# Fitting a minibinder to a DUF3168 protein

The surface covered here, on a DUF3168 domain-containing protein from Bacillaceae, runs along a helical face and onto a neighbouring strand and loop. It mixes greasy side chains with histidines, a glutamine and exposed backbone. An 85-residue minibinder lies across it using helices 2 and 3.

Target: MNLVAVKELITQIKKDIGIPIIKGNTKAPAPKPPYGMYNITSPYIKGKGRGAVTLHDSESGPYEKRTEEYTFTISFSIFAENTETTIGLAHKVHQWFLFLGEEFIREQGFVIASVGNIENRTTFLVDDYEYRYGFDVQFRAVDEQIRQIETIEKVEITNLGG

Starting binder: SAESEKQKRLVQENLDYIEMKVRRAEQEGDEDRAQLRQEMYKLDEAIYENILKADDEEEQQWWFEKWNELNEAANKLRQIRRAAQ

A model of the two together, with the target as the first chain:
Amino acid sequence: MNLVAVKELITQIKKDIGIPIIKGNTKAPAPKPPYGMYNITSPYIKGKGRGAVTLHDSESGPYEKRTEEYTFTISFSIFAENTETTIGLAHKVHQWFLFLGEEFIREQGFVIASVGNIENRTTFLVDDYEYRYGFDVQFRAVDEQIRQIETIEKVEITNLGG
Amino acid sequence: SAESEKQKRLVQENLDYIEMKVRRAEQEGDEDRAQLRQEMYKLDEAIYENILKADDEEEQQWWFEKWNELNEAANKLRQIRRAAQ
Repeated sequence: MNLVAVKELITQIKKDIGIPIIKGNTKAPAPKPPYGMYNITSPYIKGKGRGAVTLHDSESGPYEKRTEEYTFTISFSIFAENTETTIGLAHKVHQWFLFLGEEFIREQGFVIASVGNIENRTTFLVDDYEYRYGFDVQFRAVDEQIRQIETIEKVEITNLGG
Repeated sequence: SAESEKQKRLVQENLDYIEMKVRRAEQEGDEDRAQLRQEMYKLDEAIYENILKADDEEEQQWWFEKWNELNEAANKLRQIRRAAQ
């Protein structure tokens, strides 16, 4: 899973929406609302095949490229001081995934499989409510593994011969 | 209110249209998907505005239901579009 690309995605959302977005399950104290939080909940590979191996040429010599599709889910949560503000900010992040951010997401090498419904996730903490709305986004991506093929000068002839 | 009932009628009509267009795209694949996405975005804004205006929980629930239905349509359209992009 490309965690650098995930961080770039989060950075762009922060820029476009204008609120801080933190990674969940950290030891750092949460910022003052309003803010967003994300958690990567499950990287896994669906049973849509085993992947592909293809042969390529390059200036550095021949190489194999194995490609495998996988999916992962990011859970987004928005925290704010009241229900109306929290819904509004959750809406903005949700719209970013549905409509506005599609090109940027593709540039990171991700495809959205689905965008979940916005749900009330408000919880009781200590002696008051923590206003929280959120949704899950399921992504598809390709994992590439590159292996240099050791120089065997007859490899191409062998492949043509069957 | 009369304005609320007018908005519900308009939104339901647009949602029905959008859902029909998505079904046609699934079956035939020759719908104008960029225009459909713009229509979805406008309807999303209208539903959101009515969620904020809702005066009681039952009305707000109705608007959330329509929001969820639109989101499902957008997800279906996205799955069709992946092969073209």

All structures and outcomes here come from computation, and none has been checked by experiment. Each step makes a few swaps in the template, the best binder so far, and is compared with it.

## Helix 2 and the target's helical face

What happens with R37I and Y41T? On helix 2, R37 forms a salt bridge with target E102, while Y41 rests against target Q95, F99 and L100.

Prediction: Binding is reduced. I37 meets target F99 and binder R33 takes over the salt bridge, but T41 only grazes the surface. Threonine is probably too short to cover this patch.

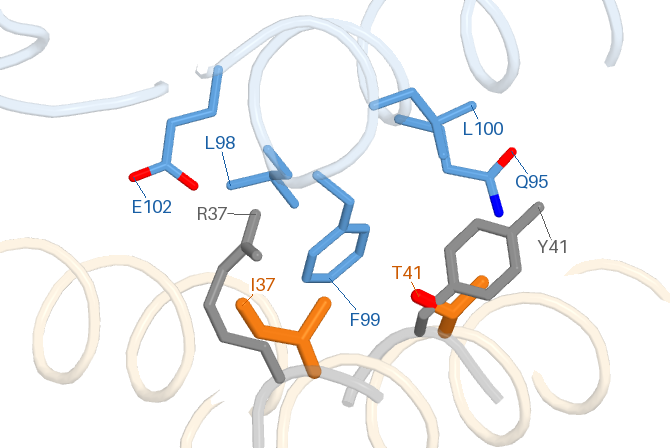
Y41T and R37I near target Q95, F99, L100 and E102, with old side chains gray, new ones orange and target residues blue. Only one of the repeated predictions is pictured each time, with dashes for its possible hydrogen bonds; some don't hold up in repeat predictions, and the text doesn't count them.

What about R37K and Y41N at those same positions, plus N71D? On helix 3, N71 hydrogen-bonds to target N117 and the backbone of V115 and G116.

Prediction: Binding is sharply reduced, and the binder has no reliable placement. Asparagine may be a poor cover for the greasy patch, and aspartate would put charge near backbone oxygens.

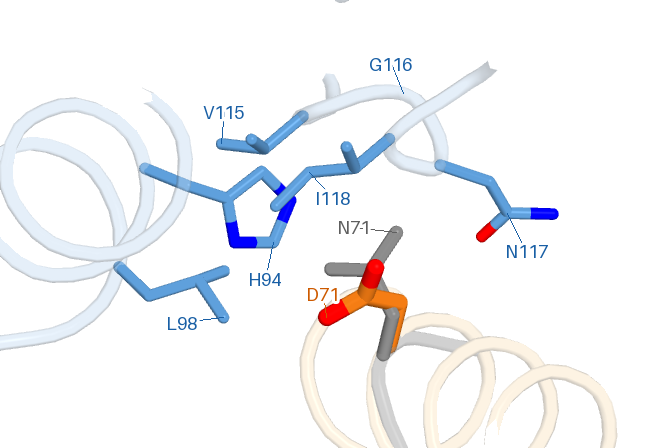
N71D on the template's pose, near target V115, G116 and N117.

How do Y41L, D44H and W67N fare? Y41 covers the target's F99 patch, D44 hydrogen-bonds to target H91 and Q95, and W67 on helix 3 lies against target I87, H91 and I118.

Prediction: Binding is reduced. L41 keeps the tyrosine's partners and H44 adds a hydrogen bond to target H94, but N67 hardly reaches the target. The missing tryptophan ring is the likeliest cost.

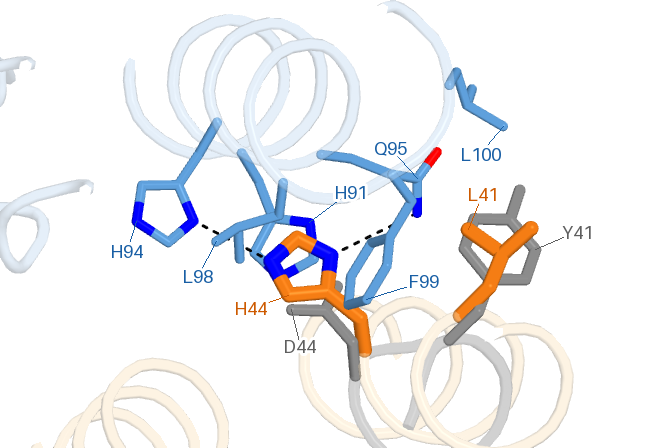
D44H and Y41L beside target H91, H94, Q95 and F99.

What does R37K do alongside Y48E? R37 pairs with target E102, and Y48, farther along helix 2, covers target I87, G88 and H91.

Prediction: The pair greatly reduces binding and leaves the pose uncertain. Lysine preserves the positive charge, so suspicion falls on glutamate sitting over a largely nonpolar spot.

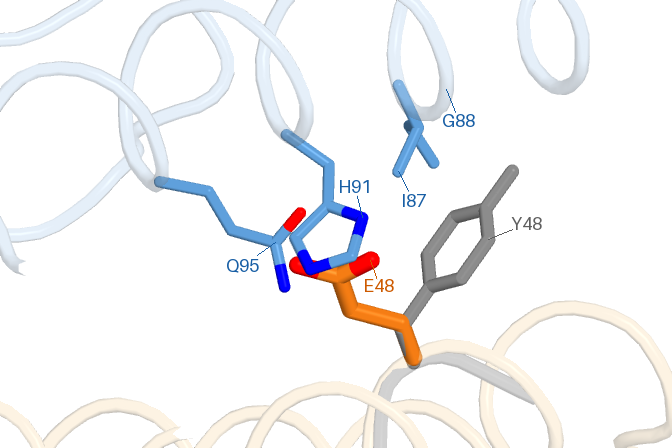
Y48E on the template's pose, facing target I87, G88 and H91.

## The edges of the interface

What follows from M40L, Q79V and R82E? M40 on helix 2 touches target F99. Late in helix 3, Q79 brushes target A113, and R82 sits near the like-charged target R140.

Prediction: Binding is much reduced, with no dependable pose. Removing charge repulsion ought to help, so the cause may be branched leucine fitting less well than methionine, or valine weakening the helix.

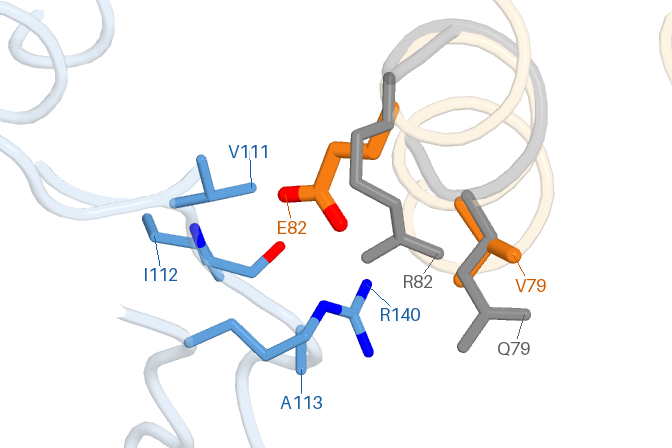
R82E and Q79V on the template's pose, near target A113 and R140.

And Y48A, E72A and R82I? Y48 covers target I87 and H91, E72 on helix 3 has no steady partner, and R82 neighbours target R140.

Prediction: A large reduction in binding follows, and no clear pose emerges. Alanine plausibly leaves a gap where the tyrosine lay.

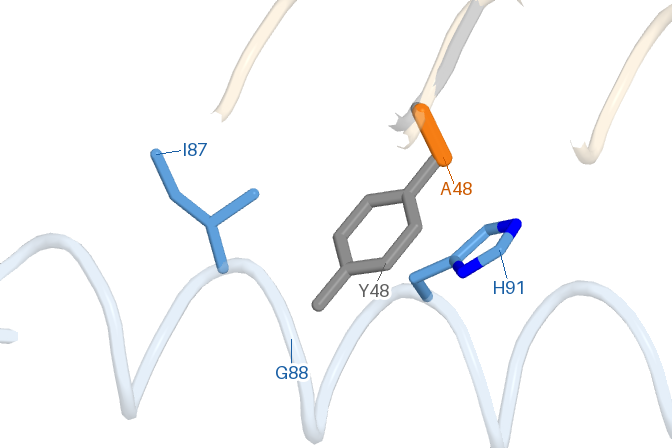
Y48A on the template's pose, opposite target I87, G88 and H91.

How does the binder take R37M, Y48K and R82K? The arginines lie by target E102 and R140 respectively, and the tyrosine by target I87 and H91.

Prediction: Binding is strongly reduced, and the placement is doubtful. Methionine cannot form a salt bridge, and K48 would bring positive charge near target K92. Either could contribute.

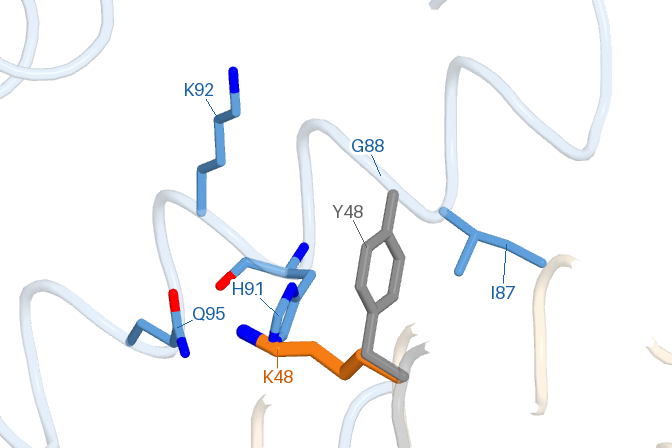
Y48K on the template's pose, near target I87, H91 and K92.

What comes of M40Y and N68H? M40 leans on target F99, and N68 on helix 3 meets target N117.

Prediction: The swaps reduce binding heavily and yield no trustworthy pose. Both introduce rigid rings, which may crowd these contacts.

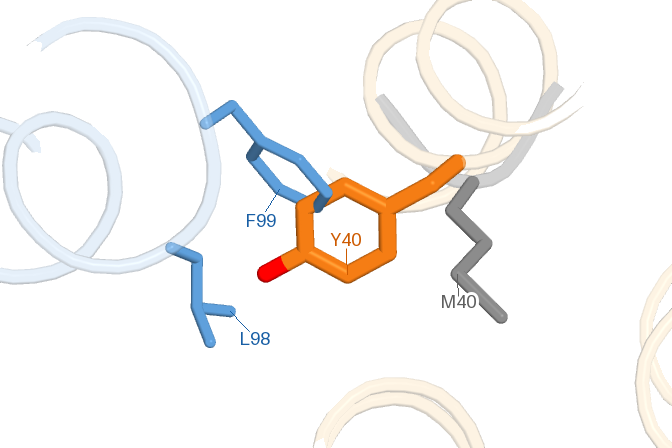
M40Y on the template's pose, beside target L98 and F99.

What is the effect of L52I, A74V and Q79N? L52 on helix 2 touches target E84, while A74 and Q79 on helix 3 skim target L98 and A113.

Prediction: Binding is far weaker, with the pose unresolved. Such light contacts explain little, though all the new residues favor helices less than the old ones.

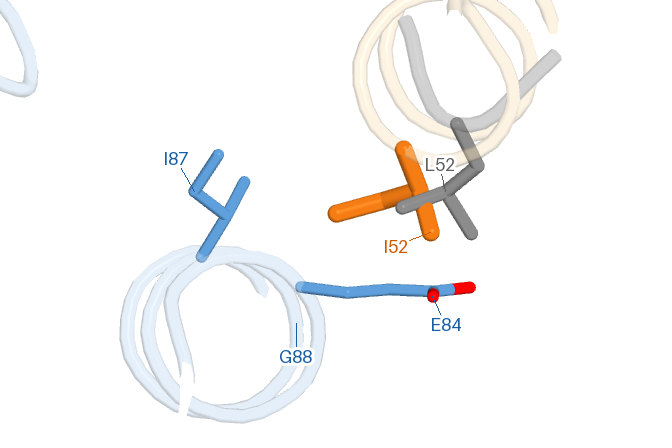
L52I on the template's pose, near target E84 and I87.

## Around the target's histidines

What if D44S, E45N and N71V come together? D44 hydrogen-bonds to target H91 and Q95, E45 to target Q95, and N71 to the target loop around G116.

Prediction: Binding is essentially unchanged, so the template stays. S44 and N45 both bond to target Q95, V71 settles against target H94 and L98, and binder A74 meets target F99. Nonpolar contact may offset the lost hydrogen bonds.

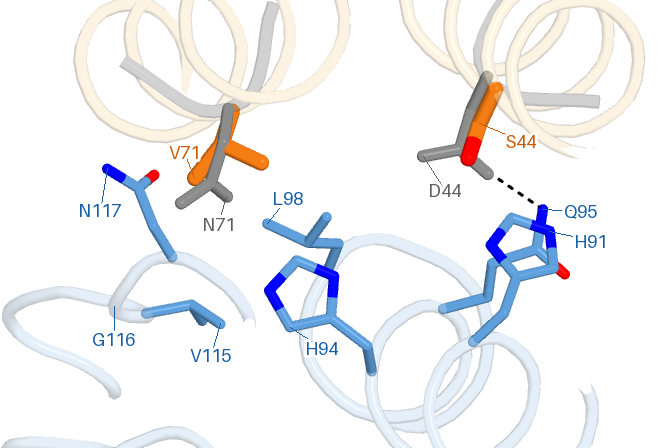
N71V and D44S among target H91, H94, Q95, L98 and N117.

Where do R33Y, E45N and Y48V lead? R33 on helix 2 has no lasting contact, E45 bonds to target Q95, and Y48 spans target I87, G88 and H91.

Prediction: Binding is improved, and this becomes the template. Y33 grazes target E102, N45 keeps the hydrogen bond, and V48 rests on target H91. Binder L52 now reaches target I87, so a compact nonpolar residue at 48 may let the helix seat better, though no swap is isolated.

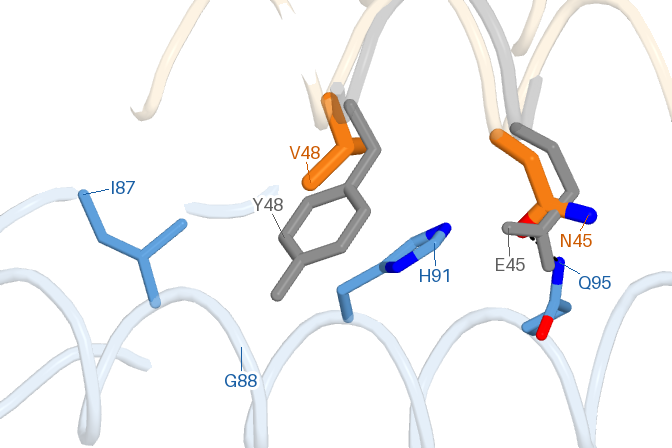
Y48V and E45N facing target I87, H91 and Q95.

What about R37E, W67F and R81M? R37 now bonds to the backbone of target L98 and F99 as well as pairing with E102. W67 contacts target H91 and I118, and R81 on helix 3 lies near the like-charged target R106.

Prediction: Binding is severely reduced, and no pose is convincing. E37 would probably repel target E102, and phenylalanine offers less surface than tryptophan.

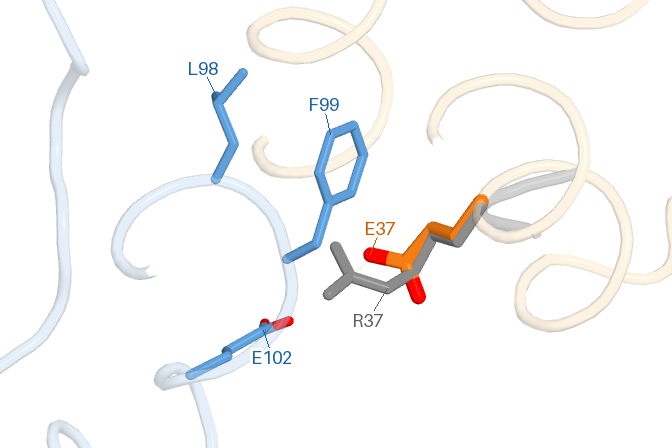
R37E on the template's pose, near target L98, F99 and E102.

How do Y33R and V48Q compare? Y33 lightly meets target E102, and V48 sits against target H91.

Prediction: They reduce binding steeply, leaving the placement unclear. Since R33 merely restores the starting residue, the polar glutamine at 48 is the stronger suspect.

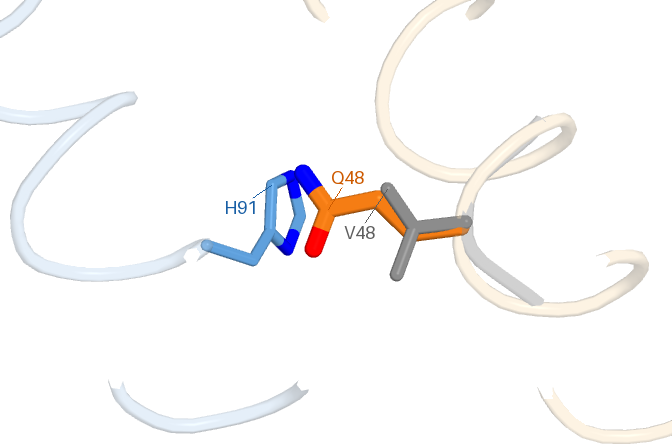
V48Q on the template's pose, beside target H91.

What do D44S and R78M bring? D44 bonds to target H91 and Q95. R78 on helix 3 bonds to the backbone of target L98 and lies along I112.

Prediction: Binding is improved, and both swaps enter the template. S44 keeps the bond to target H91, M78 nestles against target L98, and binder W67 regains target I87. Methionine may suit these greasy surroundings better than a charge, although serine could share the credit.

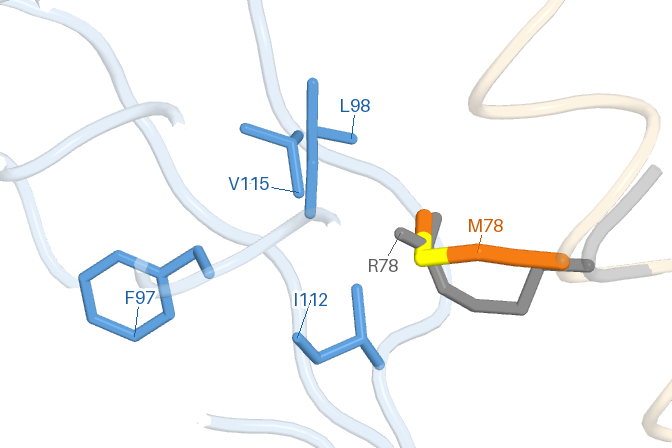
R78M near target F97, L98 and I112.

What happens under M40A, V48R and W67Q? M40 touches target F99, V48 target H91, and W67 target I87, H91 and I118.

Prediction: Binding is drastically reduced, without a settled pose. Each swap shrinks a nonpolar side chain or makes it polar, likely eroding the core of the interface.

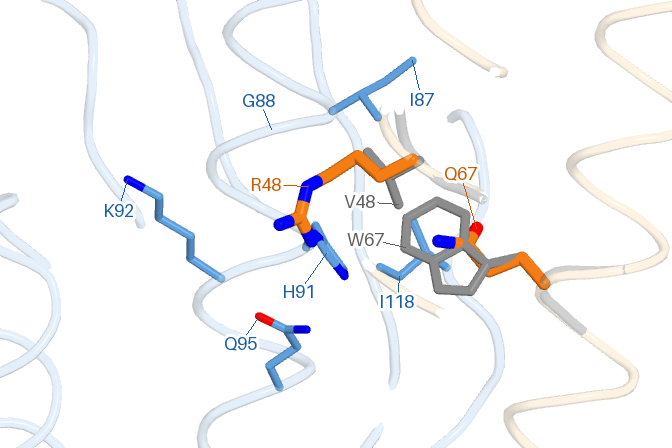
W67Q and V48R on the template's pose, around target I87, H91 and I118.

## Helix 3 and the target's strand and loop

What results from R37K, N71V and R82N? R37 engages target L98, F99 and E102. N71 touches target H94 and bonds to the loop, while R82 lies against target V111, close to R140.

Prediction: The combination improves binding and is carried forward. K37 retains the salt bridge, V71 rests on target H94, and binder A74 reaches target F99. N82 bonds to the backbone of target I112. Trading repulsion for a hydrogen bond is a plausible benefit, but its share is unknown.

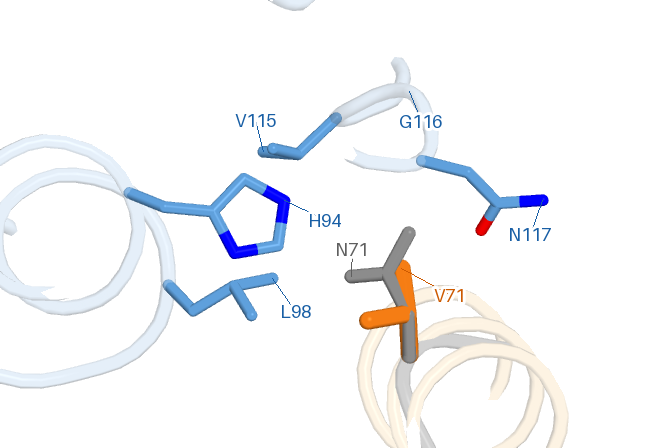
N71V between target H94, L98 and the V115 to N117 stretch.

How about K37N, S44L and N68Y? K37 contacts target F99 and E102, S44 bonds to target H91 and Q95, and N68 touches target N117.

Prediction: Binding is greatly reduced, and the binder adopts a different pose. N37 meets target V126, L44 meets target L125, and Y68 has no steady partner. Losing the salt bridge and the serine's hydrogen bonds may undermine the original fit.

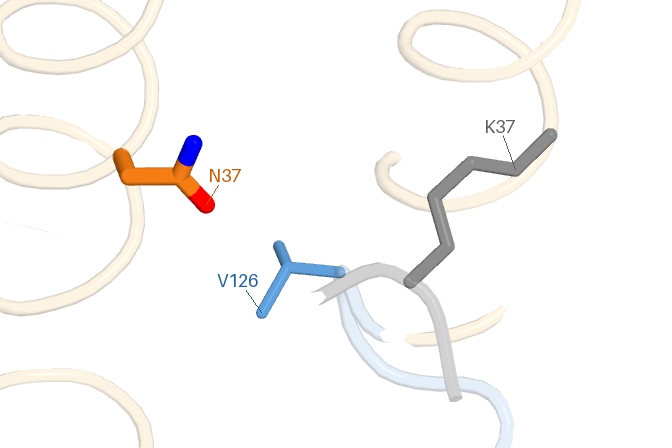
K37N near target V126, with the old binder laid onto the new pose.

What do N45S, N68H and Q79E do? N45 bonds to target Q95, N68 touches target N117, and Q79 skims target A113.

Prediction: Binding is reduced by a wide margin. S45 and H68 keep their partners, E79 has none, and binder W67 loses target I87. These modest shifts do not fully explain the drop.

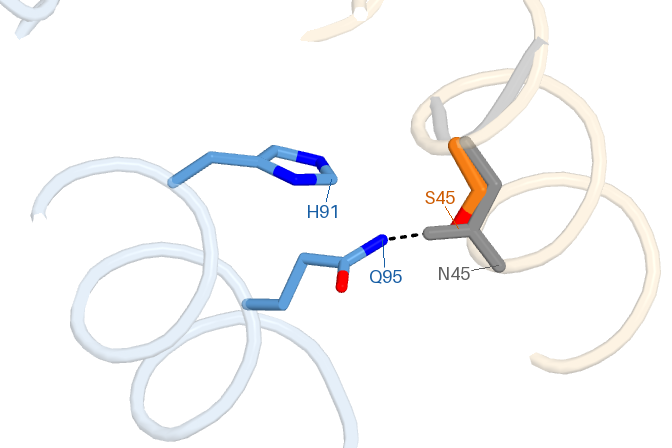
N45S beside target H91 and Q95.

## The whole interface

The best design combines R33Y, R37K, D44S, E45N, Y48V, N71V, R78M and R82N. Its modelled interface is confident, and its predicted binding is greatly improved over the start.

Final binder: SAESEKQKRLVQENLDYIEMKVRRAEQEGDEDYAQLKQEMYKLSNAIVENILKADDEEEQQWWFEKWNELVEAANKLMQIRNAAQ

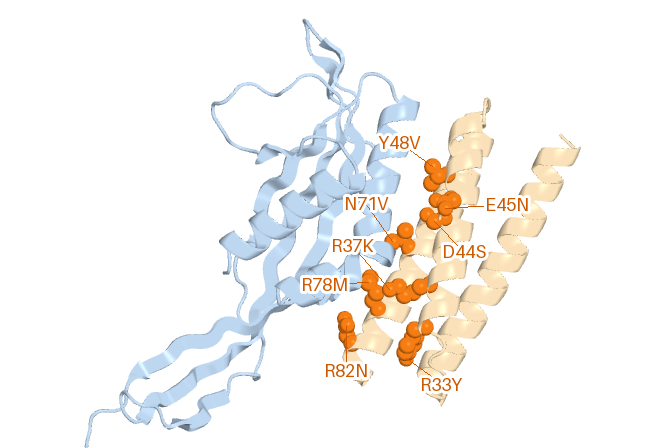
The final complex, with the target pale blue, the binder pale orange and side chains that differ from the start as orange spheres.

Because the swaps came in groups, the lessons for single positions are inferences. The predictions favor nonpolar cover on the target's helical face: binder M40 and Y41 over target F99, and V48, L52 and W67 around target I87 and H91. Small polar residues at binder 44 and 45 supply hydrogen bonds to target H91 and Q95, and a positive residue at 37 pairs with target E102.

Along helix 3, they favor N68 beside target N117, valine at 71 against target H94, and methionine at 78 near target L98 and I112. Binder N75 and N82 bond to the target's exposed backbone.

They argue against alanine, glutamine or a charge at binder 48, small polar residues at 41, an acid at 37, rings at 68, and replacing M40 or W67.